Reading the interface of a minibinder for a monooxygenase

The binder covers a mostly helical patch on the antibiotic biosynthesis monooxygenase of a Chloroflexota bacterium, a surface rich in acidic side chains and bordered by loops. It is a minibinder of 69 residues that presents two helices to this patch. All structures and outcomes here come from computation, and no affinity has been measured.

Target sequence: MKSSVAEGLYMAEHASIVRLTRFQPASGKRDELIRRLVDGAEGIRELEGCFGAQICTVRENPDVIVAISRWASQAAVDNFLRTTEAQRAEVAKLTATPPSVEHLISAT

Starting binder: NPLIPPEQMTPEQLAEYRRRRRELFAEYLEAFNRLLEENPEYRSGEGYDAAYDAMMAAYRKGLAEMDAQ

Co-folded model of the target and the binder:
């Protein structure tokens, strides 16, 4: 299978860790939160060990925003967390509740 | 956009292109973090937004220059 190679589409690379974050925007902050997350994802894609980052809305629950990022290793995730601390703190100010985070480990 | 579209690059060319992009971004990110360290008022609020937007704009311009080569 030939994968087309664009920034969100490096599908052939194996991700050891998928980070999934769910956000509930504070009242009146949905558009700002989405803008901030989308802008942030552009930078995250350039971090070492990142295979992709995507911001999604949830069709079945439109109040929820989901950030999905794919990582080569725990070390890559740790570096992401360290280098984006200020960004993540600013994002959290736009949320009604603390963001919910899961790190999903590849079953393969 | 790079002279060779990413979808037409070999795996080796794509890996090198991604490495060069990451190295470029790292330079702008380091400068941005230094700006925050030296100027506490940029660590939150509207100052942070403006500084981050400026860093990303500078990175995009640098990337366009790299891609033209």

Each variant makes one substitution in the template, the best design so far, and is compared with it. Substitutions always refer to the binder.

Y52, on the binder's second helix, packs against target Q87 and hydrogen-bonds to it. What does Y52L do?

Result: Computed binding goes down. The variant has no reliable pose, so its contacts are unknown. Leucine lacks both the ring and the hydroxyl, and either loss could matter.

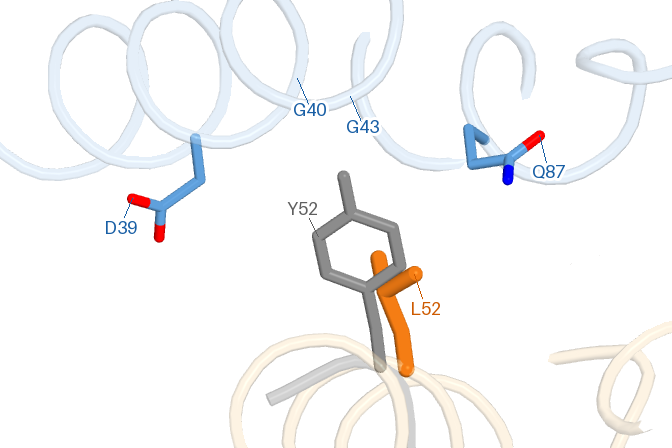
Y52L is shown near target D39, G40, G43 and Q87, with the old side chain gray, the new one orange and target residues blue. Each close-up shows one of several predicted models, with close polar atoms joined by dashes; some don't hold up in repeat predictions, and the text doesn't count them.

F25, on the binder's first helix, rests against target G43, E46 and L47. How does F25R fare beside that glutamate?

Result: It scores far below the template, and the model cannot place it with confidence. Glycine leaves room on a helix surface for a flat ring, which a flexible, charged arginine probably replaces poorly.

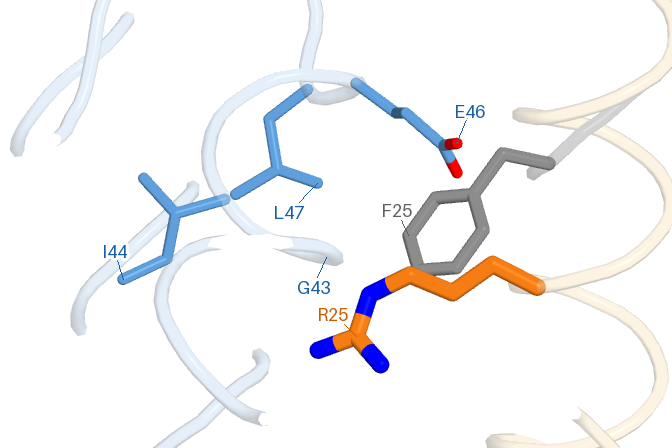
F25R is shown with target G43, I44, E46 and L47.

Binder R21 forms a salt bridge with target E46. What follows from R21Q, which is polar but neutral?

Result: The modelled interface deteriorates sharply, leaving no dependable pose. The charge pair is the likely loss, though glutamine also has a shorter reach.

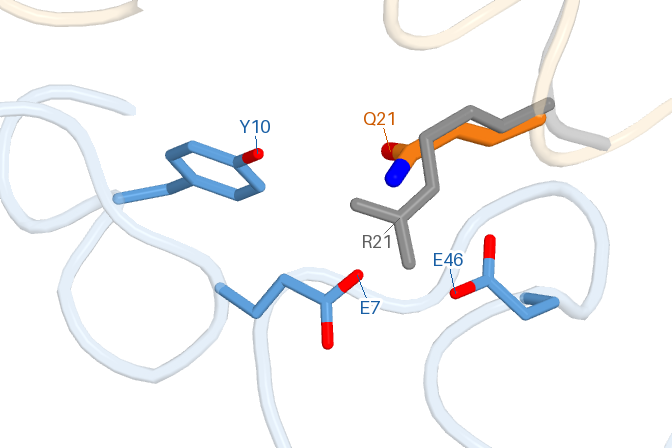
R21Q, laid onto the earlier design's pose, is shown with target E7, Y10 and E46.

What if F25L offers target G43, E46 and L47 a different hydrophobic side chain in place of the ring?

Result: Computed binding goes down steeply, and the pose is uncertain. Taken with the arginine variant, this suggests that the site needs the size and shape of phenylalanine as well as its hydrophobicity.

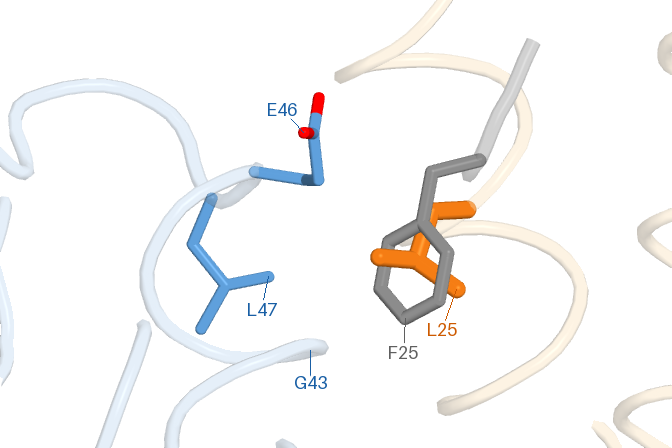
F25L is shown with target G43, E46 and L47.

A51, in the binder's second helix, makes no lasting contact with the target. Does A51V make a difference?

Result: The variant scores above the template and replaces it. Valine makes no lasting contact either, so the contacts do not explain the gain.

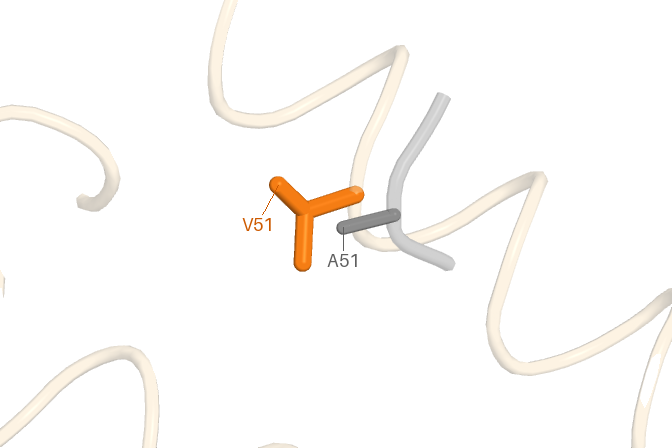
A51V is shown with no target residue close enough to draw.

In this template, binder Y52 still packs on target Q87. How does Y52Q, which can also form hydrogen bonds, compare?

Result: It scores far below the template, with no trustworthy pose. Hydrogen-bonding ability alone seems insufficient, pointing to a role for the ring.

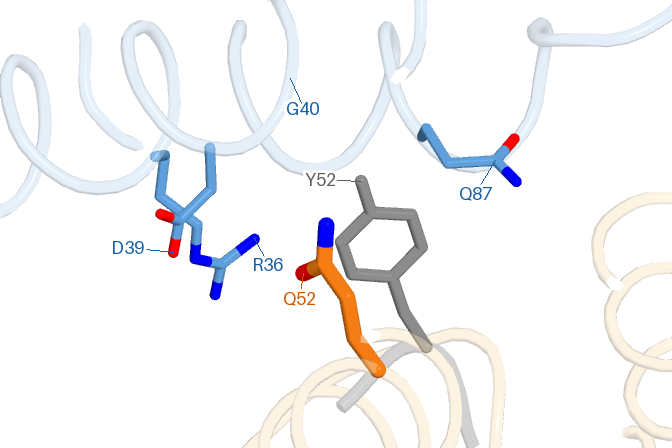
Y52Q is shown with target R36, D39, G40 and Q87.

Binder Y48 packs on target A86, Q87 and E90 and hydrogen-bonds to the backbone of Q87. What happens when Y48F removes its hydroxyl?

Result: The modelled interface improves greatly, and Y48F joins A51V in the template. Phenylalanine keeps the same packing partners without the hydrogen bond. Perhaps that bond did not repay the cost of taking the hydroxyl out of water.

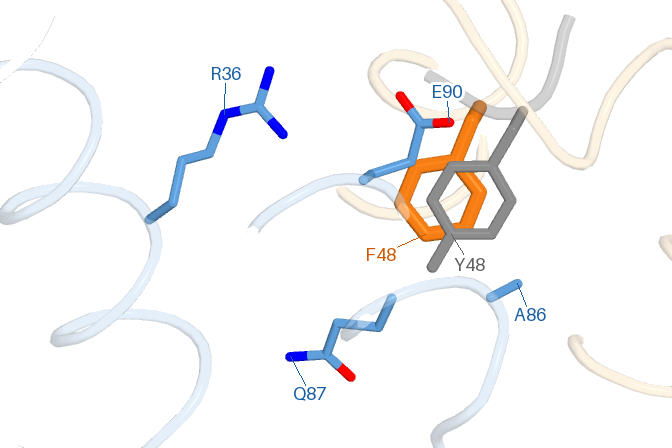
Y48F is shown with target R36, A86, Q87 and E90.

Binder L36, on the first helix, only grazes target A86. What comes of L36H?

Result: Computed binding goes down. Histidine packs on target A86 and E90 and hydrogen-bonds to E90, but the binder shifts. Although some new packing appears elsewhere, binder R22 loses its salt bridge to target E48, F25 leaves target E46, and the backbone of binder G45 loses its hydrogen bond to E90. The local gain apparently costs more than it brings.

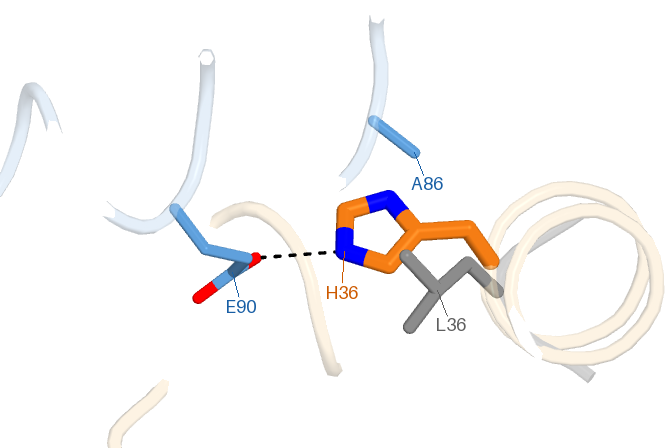
L36H is shown with target A86 and E90, the old binder laid onto the new pose.

D67, near the binder's C terminus, has no regular partner on the target. How does the slightly longer acid of D67E perform?

Result: This variant scores below the template. The glutamate finds no partner either. Elsewhere, binder R22 trades its salt bridge with target E48 for contacts with E46 and the C50 backbone, though nothing shows how this substitution would cause that.

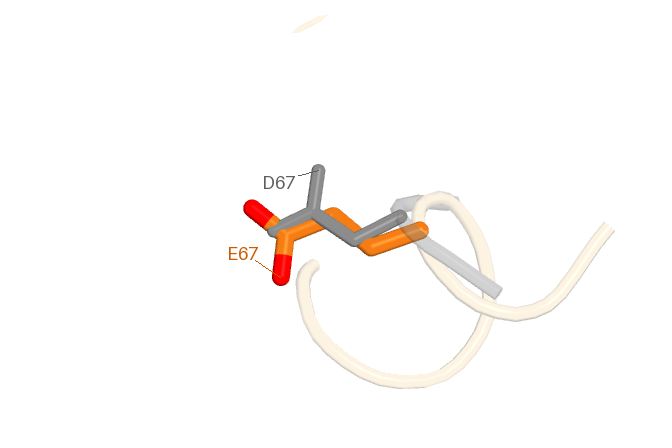
D67E is shown with no target residue within drawing range.

Binder R22 packs on target E48 and forms a salt bridge with it. What is the effect of R22K, which keeps the charge?

Result: The modelled interface deteriorates. Lysine instead packs on target E46 and hydrogen-bonds to the backbone of R45 and L47, while binder R60 loses a salt bridge to target D39. Arginine's longer reach and broad charged tip may suit E48 better.

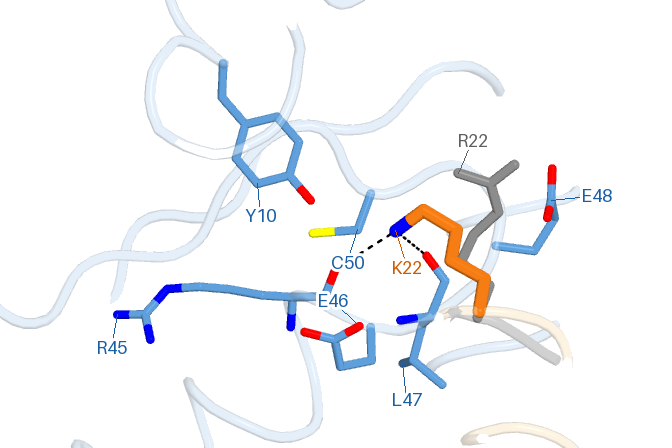
R22K is shown with target R45, E46, L47 and E48 among its neighbors.

Y52R puts a long, positive side chain where the tyrosine packs on target Q87, near the acidic D39. Which way does the prediction move?

Result: Computed binding goes down. Arginine only brushes target D39, G40 and Q87, and the hydrogen bond from binder G45 to target E90 disappears. All three replacements for Y52 lack an aromatic ring, which plausibly supplies the packing they miss.

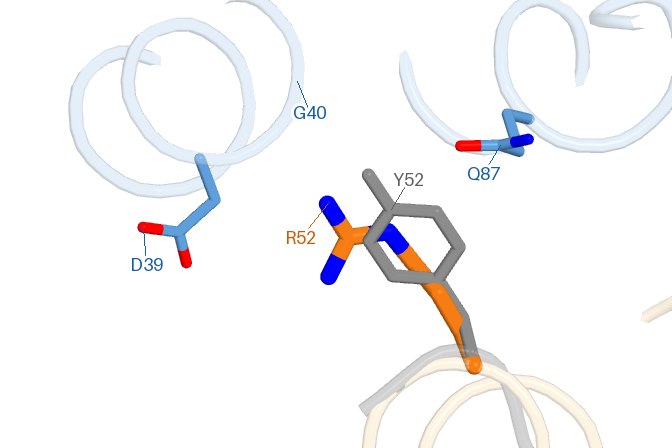
Y52R is shown with target D39, G40 and Q87.

Binder R18 starts out paired with target E13, but holds no consistent contact in the current template. What does R18L change?

Result: It scores below the template. Leucine gains no stable contact, and the salt bridge between binder R22 and target E48 is lost. The effect may be indirect, or may reflect less positive charge facing an acidic surface.

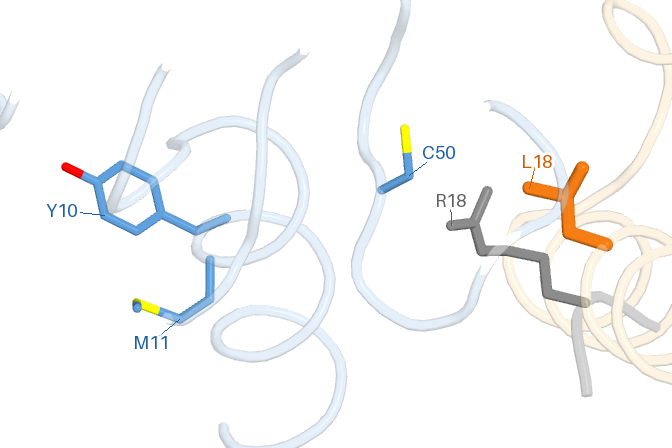
R18L is shown with target Y10, M11 and C50.

Binder D49 packs on target R36 and forms a salt bridge with it, while also lying near the like charge of target E90. How does D49W turn out?

Result: Computed binding goes up, and D49W is carried forward. Tryptophan packs on target R36, E90 and V91, and binder Y52 gains a hydrogen bond to the backbone of target D39. Broader packing and relief from repulsion probably outweigh the lost salt bridge.

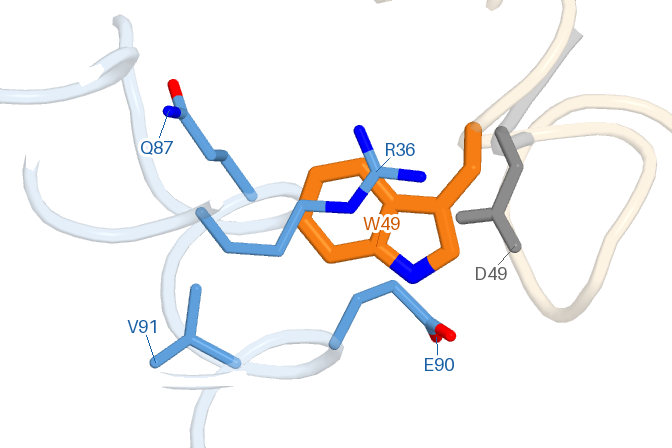
D49W is shown with target R36, Q87, E90 and V91.

Binder L36 remains in only faint contact with target A86. What does the larger ring of L36Y do there?

Result: The modelled interface deteriorates. Tyrosine packs on A86, but binder Y52 loses its bond to the target D39 backbone. As with histidine, a ring at this edge seems to disturb contacts elsewhere.

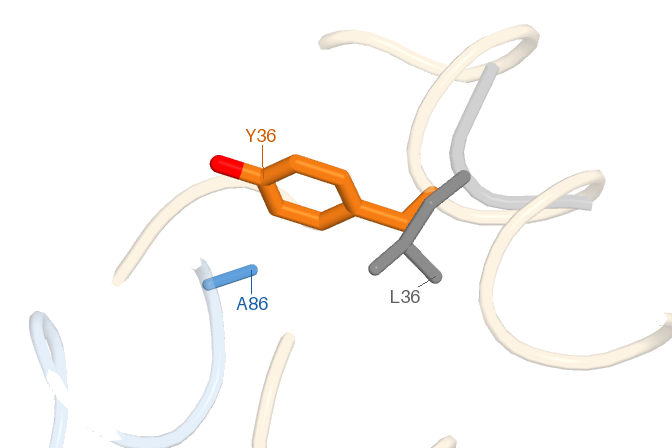
L36Y is shown with target A86.

F25 still lies against target G43, E46 and L47. How does F25L fare now that the template carries A51V + Y48F + D49W?

Result: It scores far below the template. The binder shifts, and leucine keeps no firm hold on the target. Binder R21 loses its packing on target E46, M56 its packing on E42, and Y52 its bond to D39. The phenylalanine appears to seat both helices.

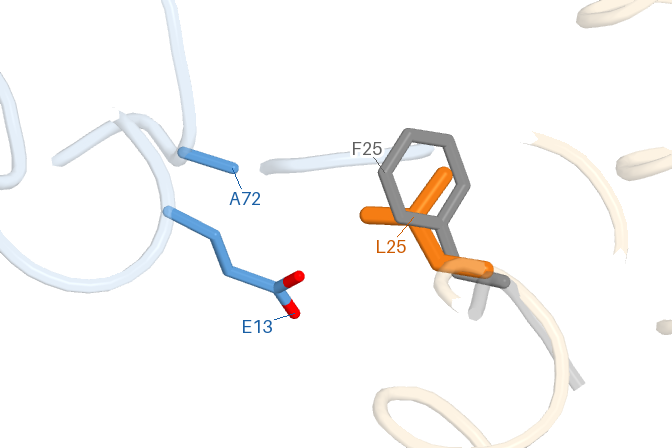
F25L is shown with target E13 and A72, the old binder laid onto the new pose.

What happens when L36A shortens the binder side chain that skims target A86?

Result: Computed binding is essentially unchanged, and the template keeps leucine. Alanine has no regular contact, and binder N33 loses a hydrogen bond to the target T83 backbone. Leucine probably adds little here, even though both rings tried in its place scored lower.

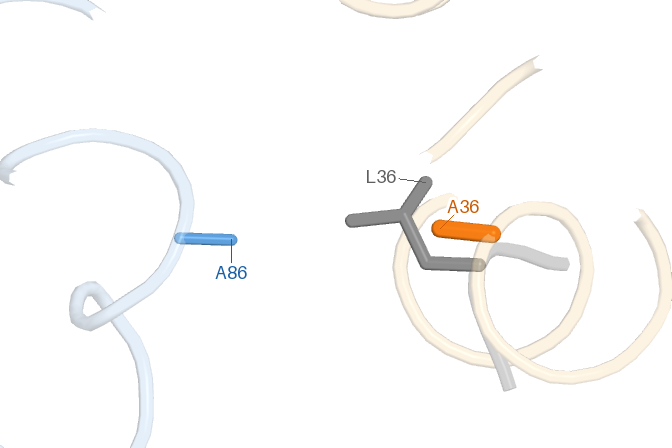
L36A is shown with target A86.

The best design is A51V + Y48F + D49W, which scores far above the start and has a confidently predicted interface.

Final binder: NPLIPPEQMTPEQLAEYRRRRRELFAEYLEAFNRLLEENPEYRSGEGFWAVYDAMMAAYRKGLAEMDAQ

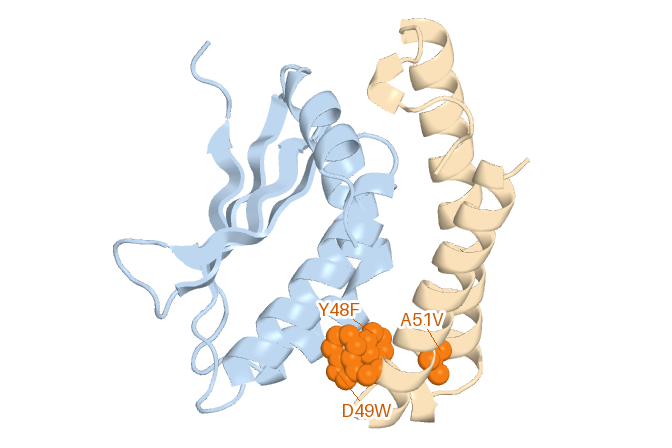
The final complex is shown with the target pale blue, the binder pale orange and the side chains of A51V + Y48F + D49W as orange spheres.

For this target, the predictions favor aromatic packing supported by arginines. On the binder's first helix, they favor phenylalanine at 25 against target G43, E46 and L47, with arginines at 21 and 22 pairing with target E46 and E48. Arginine is also preferred to leucine at 18, where it reaches target E13 in the final model.

On the second helix, they favor phenylalanine at 48 over target A86, Q87 and E90, tryptophan at 49 across R36, E90 and V91, and tyrosine at 52 between Q87 and the D39 backbone. Valine at 51 helps for no evident reason. Binder M56, Y59 and R60 also contact the target's acidic helix, but were never varied.

The predictions argue against removing the rings at binder 25 and 52, replacing those first-helix arginines, or adding a ring at 36. A hydrogen bond or salt bridge is not automatically worth keeping: at binder 48 and 49, the modelled interface is better with aromatic packing alone.